# Designing a nanobody against thioredoxin-like protein CXXS1

The target, CXXS1 from Magnoliopsida: MARVVKIDSAESWNFYVSQAKNQNCPIVAHFTALWCIPSVFMNSFFEELAFNYKDALFLIVDVDEVKEVASQLEVKAMPTFLFLKDGNAMDKLVGANPDEIKKRVDGFVQSSRVVHIA

The starting nanobody, with both chains numbered sequentially: QVQLVESGGGLVQAGGSLRLSCTASGRTISTYDMAWFRQAPGKERDRVSAILSRYGRTWYHDSVKGRFTISRDNAKNTVYLQMNSLKPEDTAVYYCAAQQDRYYSSRDDKIYWGQGTQVTVSS

This is the structural model for those sequences.
């Protein structure tokens, strides 16, 4: 079962961002490319993060398959990780550093944990 | 500047094993991220496995996980792909790739490619 969603279109990106916003769910998005060997490694690491941080939505975007999204968000280097809450990009991390990525994900998810209390 | 030569391909029956080698020259590969890709007839080149220089991590495509093992011998400037339990679906030209280990990459960063070695798995 995949815990990471691969984005295949701008429409799909908009759908998941909107759904996460409606559910008050933070998003971590990994921008990757086939010409970037380190980002190949990050896919596996990203899946591990998704298993460990189940209260966030993890998205993967191949910048050559979905050029509009990468362009609109000014993602030019790989890998890039975007941290979104309520449809807004809250943080951006460039580079294949697992320790820094994990630290940022943990901090982002913890700070985004709205206790879902009616 | 980095030249890569693959070897070890061939014809093997389903269930068999092969070990591919990728020997580098021009530069030592100890600071390079190394990967294997494959291209089956009529398909685009796809990722098989990678071994990263900086973090010591390996990656495997789901279709080969548990069957293939990537490894590196820096003293021989060589990367290996041990392929076990081969299936006809594994038939492809296998390419070795190398990229200088960097904090991040842009489209302009160079990937060095080998010429490929044919693997054919008969049923």
């Amino acid at each position: 079962m995949a815990r990471v969603v691969k984005i295949d279109s701008a429409e799909s990106w908009n759908f998941y961002v909107s759904q996460a916003k409606n559910q008050n769910c933070p998003i971590v998005a990994h921008f990757t490319a086939l010409w970037c060997i380190p980002s190949v490694f990050m896919n596996s690491f990203f899946e591990e993060l998704a298993f460990n941080y189940k209260d966030a939505l993890f998205l993967i975007v191949d910048v050559d398959e979905v050029k509009e999204v990468a362009s609109q968000l000014e993602v030019k280097a790989m890998p890039t990780f975007l941290f979104l809450k309520d449809g807004n990009a809250m943080d951006k991390l460039v580079g294949a550093n697992p320790d820094e990525i994990k630290k940022r994900v943990d901090g982002f998810v913890q700070s985004s944990r709205v206790v879902h209390i009616a | 500047q980095v030249q890569l030569v693959e070897s070890g391909g061939g014809l093997v029956q389903a269930g068999g094993s092969l070990r591919l080698s990728c020997t580098a020259s021009g530069r030592t590969i100890s600071t390079y991220d190394m990967a294997w890709f494959r291209q089956a007839p009529g398909k685009e080149r796809d990722r098989v496995s990678a071994i990263l220089s900086r973090y010591g991590r390996t990656w495997y495509h789901d279709s080969v996980k548990g069957r293939f093992t990537i490894s590196r011998d820096n003293a021989k400037n060589t990367v290996y792909l041990q392929m076990n339990s081969l299936k006809p679906e594994d038939t492809a030209v296998y390419y070795c790739a190398a990229q200088q280990d960097r904090y991040y990459s842009s489209r302009d960063d160079k990937i060095y490619w080998g010429q490929g070695t044919q693997v054919t798995v008969s049923s």

All structures and binding effects here are computed predictions, not measurements.

## CDR1 and CDR2

Round 1: What happens when the binder's Asp33, in CDR1, changes to Lys?

Result: The change is predicted to be harmful. Asp33 rests against target Ile37, and with Lys the complex cannot be modelled reliably. A long, positive side chain may fit poorly beside this hydrophobic residue.

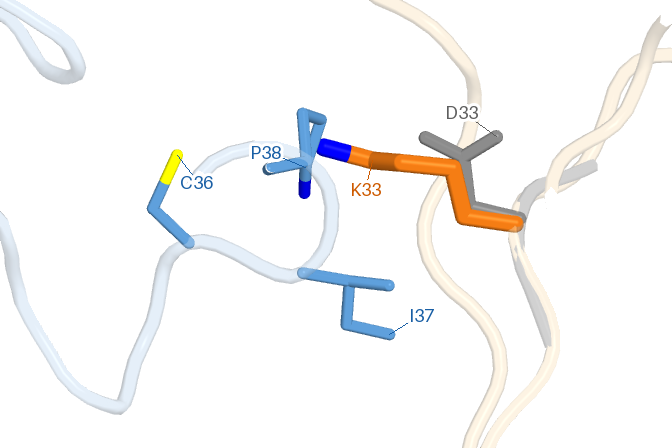
Asp33 to Lys, overlaid on the parent's pose near target Ile37, with the old side chain gray, the new one orange and target residues blue. Throughout, dashed lines are the polar contacts of just the one model drawn; the text goes by what most predictions agree on, which may be fewer bonds.

Round 2: How does CDR2 respond to Leu52 to Trp with Trp59 to Thr?

Result: The pair is predicted to be harmful, and the binder's placement becomes uncertain. In the parent, both residues lie against target Phe41, while Trp59 also covers Val40 and hydrogen-bonds to Ser44. Crowding at 52 or lost coverage at 59 could be responsible.

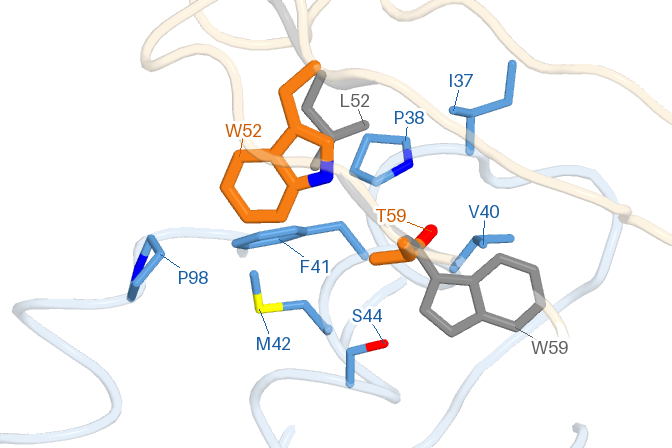
Leu52 to Trp and Trp59 to Thr, overlaid on the parent's pose near target Val40, Phe41 and Ser44.

## Where CDR2 and CDR3 meet the target

Round 3: What about Leu52 to Val in CDR2 and Tyr103 to Val in CDR3?

Result: Together they are predicted to be harmless, and the parent stays. Residue 52 moves from target Phe41 to Pro38. Residue 103 gives up packing on target Gly95 and Asn97 and a backbone hydrogen bond to Ala96. Binder Ala35, Phe37 and Arg47 now meet Phe41, perhaps compensating.

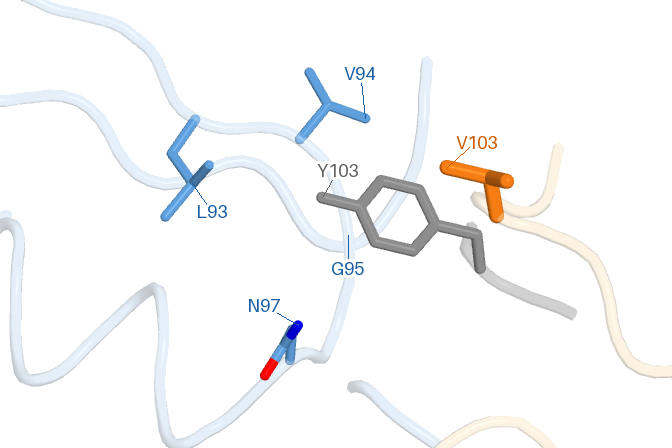
Tyr103 to Val near target Val94, Gly95 and Asn97.

Round 4: What does Ser106 to Leu do in CDR3?

Result: This change is predicted to be harmful. Ser106 only grazes target Trp35 and Lys76, yet Leu leaves no dependable model of the complex. A bulky side chain may disturb the loop here.

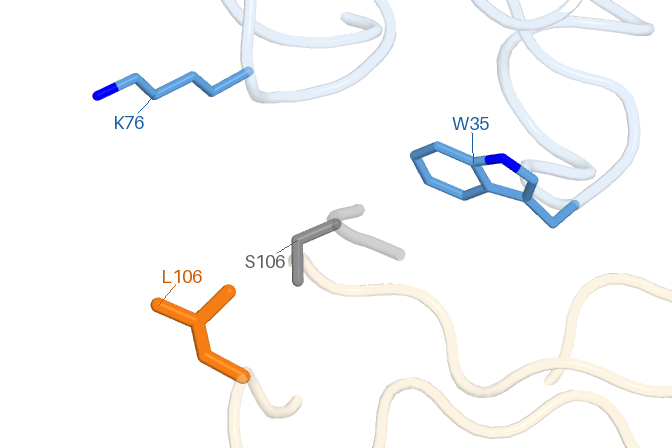
Ser106 to Leu, overlaid on the parent's pose beside target Trp35 and Lys76.

Round 5: How do Tyr55 to Asn and Arg57 to Lys affect CDR2?

Result: Both together are predicted to be harmless, without displacing the parent. Asn55 lets go of target Pro98, while Lys57 leans on Phe41 as Arg did. The tyrosine's contact appears dispensable.

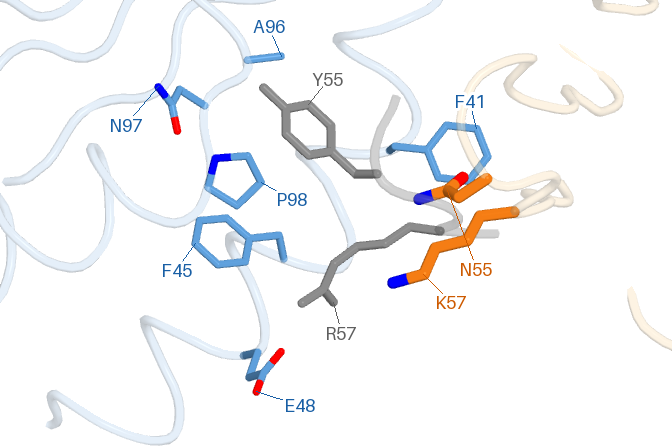
Tyr55 to Asn and Arg57 to Lys near target Phe41 and Pro98.

Round 6: What follows from Trp59 to Ser and Ser106 to Arg?

Result: The combination is predicted to be harmful, with no clear binding position. Ser is too small to replace the indole over target Val40 and Phe41, and Arg adds bulk near Trp35 and Lys76. Either could explain the loss.

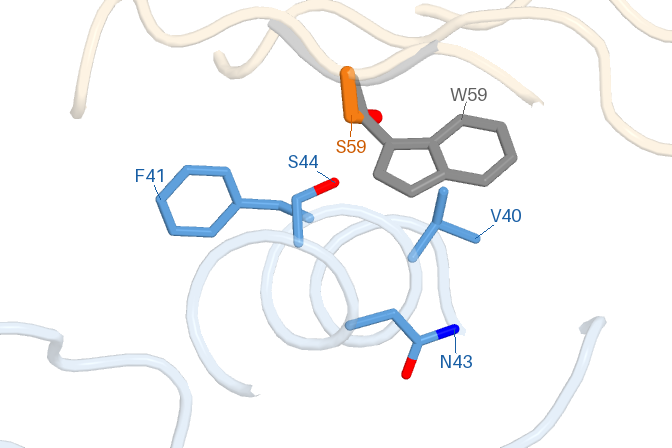
Trp59 to Ser, overlaid on the parent's pose near target Val40, Phe41 and Ser44.

Round 7: How does CDR3 fare with Tyr103 to Gly and Ser105 to Pro?

Result: The pair is predicted to be harmless, so the parent remains. Gly103 makes no lasting contact. Pro105 still touches target Cys36 but, lacking an amide hydrogen, loses the backbone bond to Met78. The binder shifts, and its Arg47 gains a hydrogen bond to the target's Val40 backbone, possibly offsetting these losses.

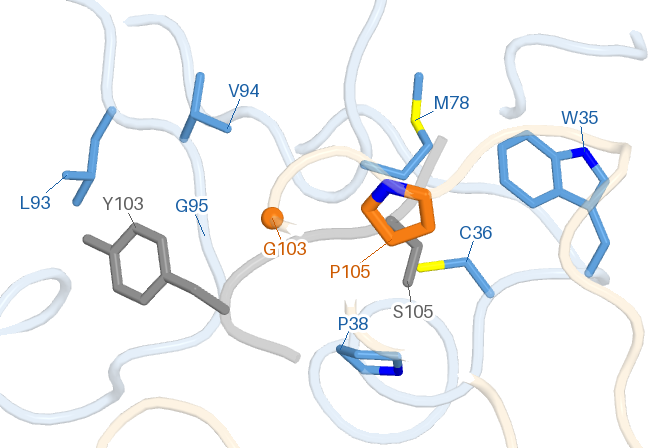
Tyr103 to Gly and Ser105 to Pro near target Cys36, Met78 and Gly95.

Round 8: What comes of Tyr55 to Leu with Ser106 to Ala?

Result: These changes are predicted to be harmless and are not kept. Both residues lose touch with the target as the binder repositions. Hydrogen bonds to target Trp35 and Ala96 disappear, while binder Arg47 bonds to the target's Leu34 backbone and binder Arg102 reaches Val94. The exchange seems roughly even.

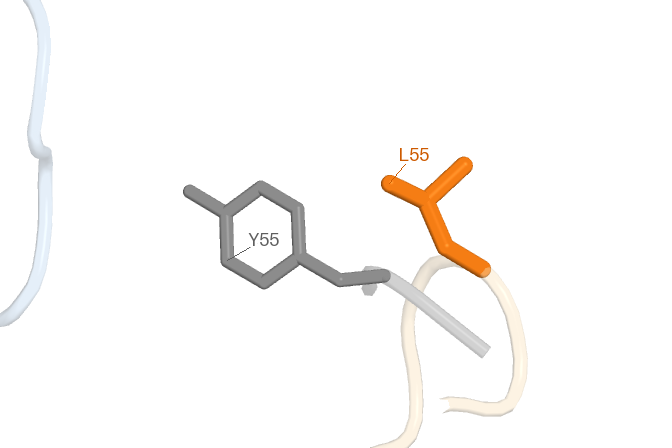
Tyr55 to Leu, with the old binder overlaid on the new pose and no target residue close enough to draw.

## The target's Trp35 to Ser44 stretch

Round 9: What is the effect of Gln99 to Arg and Ser106 to Thr in CDR3?

Result: The variant's changes are predicted to be harmful, leaving its position unresolved. Gln99 rests on target Ile37 and hydrogen-bonds to the backbone of Trp35 and Ile37. The longer Arg may not reproduce that geometry, although Thr106 could also contribute.

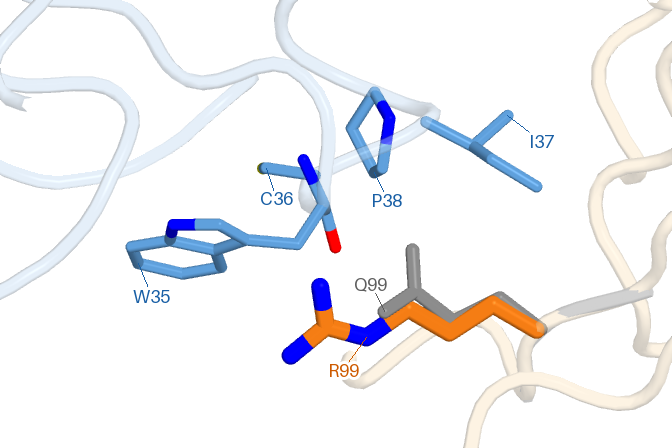
Gln99 to Arg, overlaid on the parent's pose near target Trp35 and Ile37.

Round 10: And Tyr55 to Phe with Gln99 to Leu?

Result: This pairing is predicted to be harmful too, and yields no trustworthy complex. Leu cannot make Gln's side-chain hydrogen bonds. Since position 55 tolerates larger departures in earlier rounds, position 99 is the likelier cause.

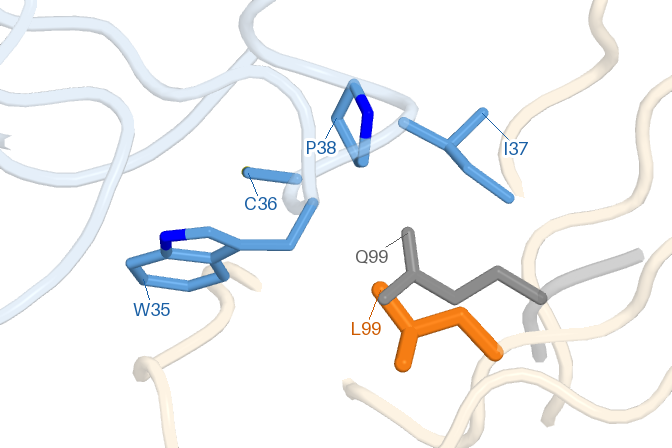
Gln99 to Leu near target Trp35, Cys36 and Ile37.

Round 11: What happens with Trp59 to Asn and Ser106 to Lys?

Result: The two are predicted to be harmful, again with uncertain placement. Asn can hydrogen-bond but offers little surface to target Phe41, and Lys puts positive charge near target Lys76. Every Trp59 replacement so far loses ground, though always alongside another change.

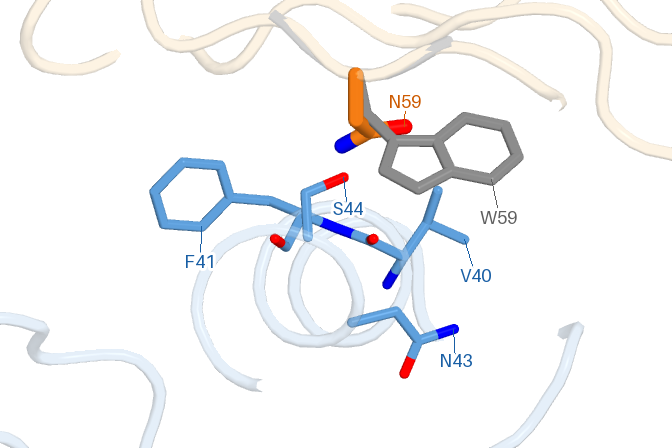
Trp59 to Asn, overlaid on the parent's pose near target Phe41 and Ser44.

## The flank around target Gly95 and Pro98

Round 12: What does Tyr103 to Glu do by itself?

Result: It is predicted to be helpful, and this design becomes the parent. Glu103 only brushes target Gly95 and Ala96, losing the backbone bond. Target Phe41 trades binder Leu52 and Arg57 for Ala35 and Phe37, and binder Arg47 bonds to the Val40 backbone. Round 7 shows the same rearrangement without a gain, so these contacts do not fully explain the benefit.

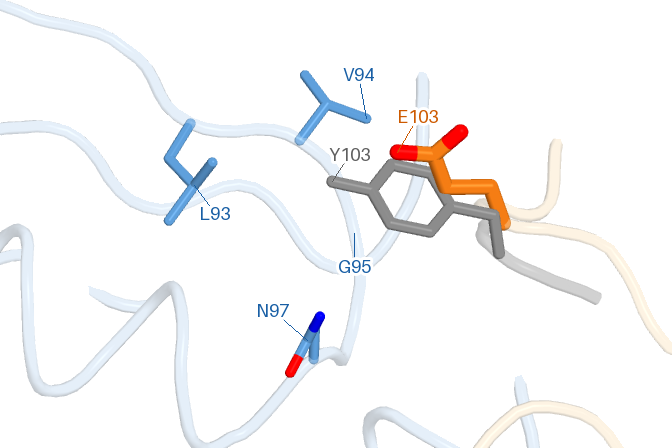
Tyr103 to Glu near target Val94, Gly95 and Asn97.

Round 13: How do Arg57 to Gly in CDR2 and Ala97 to Leu in CDR3 compare with this parent?

Result: They are predicted to be harmful and are dropped. Arg57 now lies on target Pro98 and forms a salt bridge with target Asp99; Gly does neither. Leu97, like Ala, hardly reaches target Ile37, which loses binder Ile111 and regains Asp33. Lost packing or added bulk could be the cause.

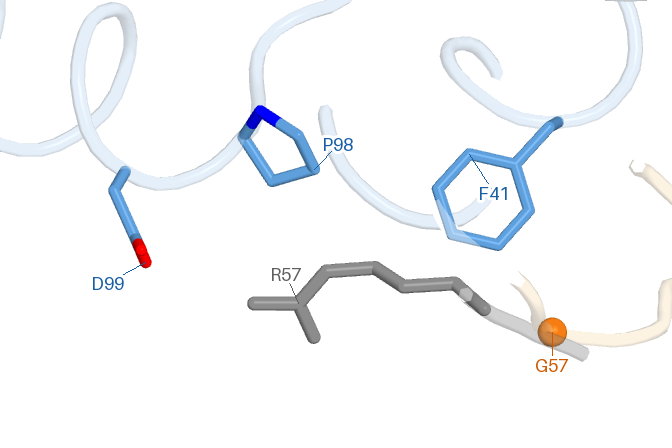
Arg57 to Gly near target Phe41, Pro98 and Asp99.

Round 14: What about Arg57 to Leu with Ser105 to Asn?

Result: This pair is predicted to be helpful, and both carry forward. Leu57 keeps the nonpolar contact with target Pro98 without the salt bridge, suggesting that packing matters more than charge here. Asn105 retains target Cys36 and the Met78 backbone bond, but not Trp35. Binder Tyr55 and Trp59 also shed contacts, so the source of the gain is unclear.

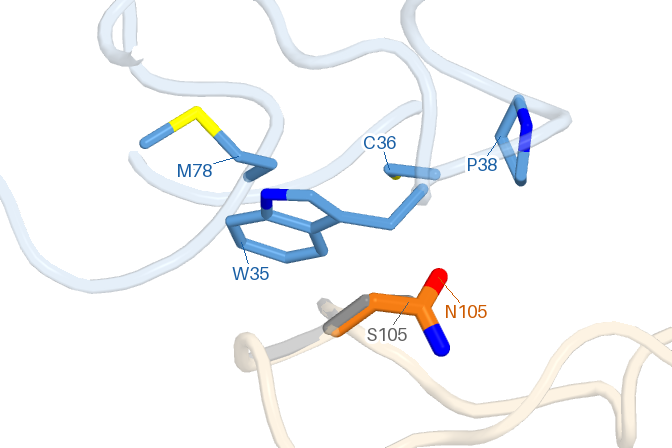
Ser105 to Asn near target Trp35, Cys36 and Met78.

Round 15: How does CDR3 respond to Asp101 to Ser and Tyr104 to Gly?

Result: The changes are predicted to be very helpful, giving a new parent. Residue 101 has no stable target contact before or after. Tyr104 presses on target Ala77 and Val94, whereas Gly only skims that patch, and binder Tyr55 regains target Ala96. Less bulk or less negative charge may let the loop settle, but neither change is tested alone.

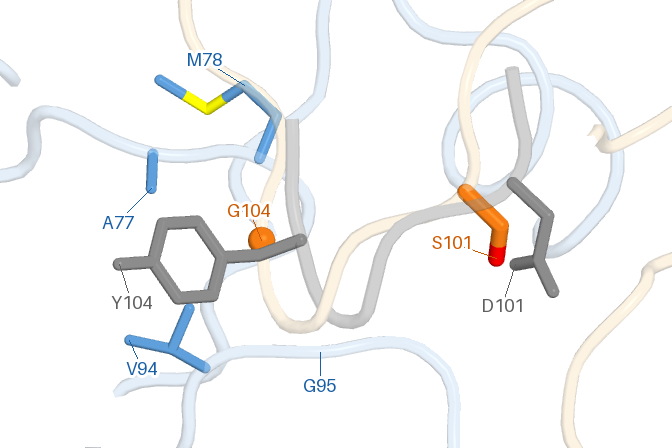
Asp101 to Ser and Tyr104 to Gly, with target Ala77, Met78, Val94 and Gly95.

Round 16: What do Gly56 to Asp in CDR2 and Ser106 to Thr in CDR3 do?

Result: They are predicted to be harmless, and neither is kept. Residue 56 stays clear of the target, while Thr106 picks up target Ala77. Tolerance of Thr here points toward Arg99 as the problem in round 9, though the parents differ.

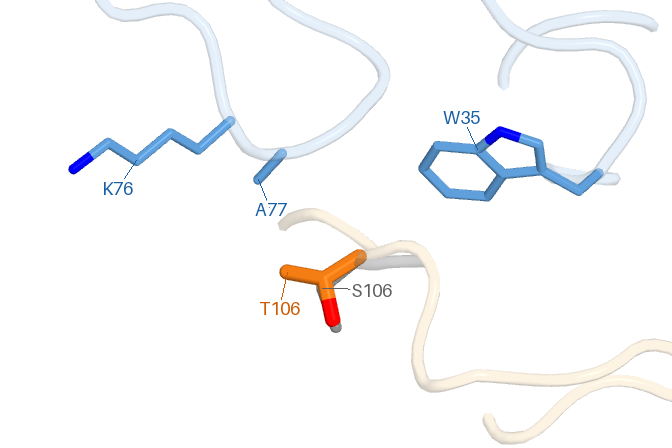
Ser106 to Thr beside target Trp35, Lys76 and Ala77.

## What the target wants from a binder

The best design comes from round 15. It carries Leu57, Ser101, Glu103, Gly104 and Asn105, and is predicted to bind far better than the start, with a confidently modelled interface.

Its sequence: QVQLVESGGGLVQAGGSLRLSCTASGRTISTYDMAWFRQAPGKERDRVSAILSRYGLTWYHDSVKGRFTISRDNAKNTVYLQMNSLKPEDTAVYYCAAQQSREGNSRDDKIYWGQGTQVTVSS

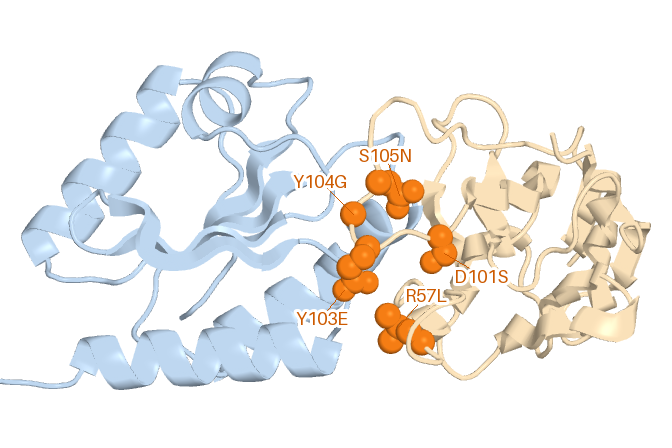
The final complex, with the target pale blue, the binder pale orange and changed side chains as orange spheres.

The predictions favor nonpolar cover for the target's Ile37 and Phe41, supplied by binder Ala35, Phe37, Ala50, Trp59 and Ile111. Trp59 spans target Phe41, Met42 and Phe45 while hydrogen-bonding to Ser44, and Leu57 offers an aliphatic surface to Pro98.

Polar anchors complete the modelled interface. Binder Gln99 bonds to the target backbone at Trp35 and Ile37, Arg47 to that of Val40, and Asn105's backbone to that of Met78. Binder Arg107 lies on target Trp35 and pairs with Asp64.

In CDR3, the predictions favor Glu over Tyr at 103, Ser101 together with Gly104, and a small residue at 106. They argue against Lys at 33 and Leu at 106 and, less directly, against replacing Trp59 or Gln99.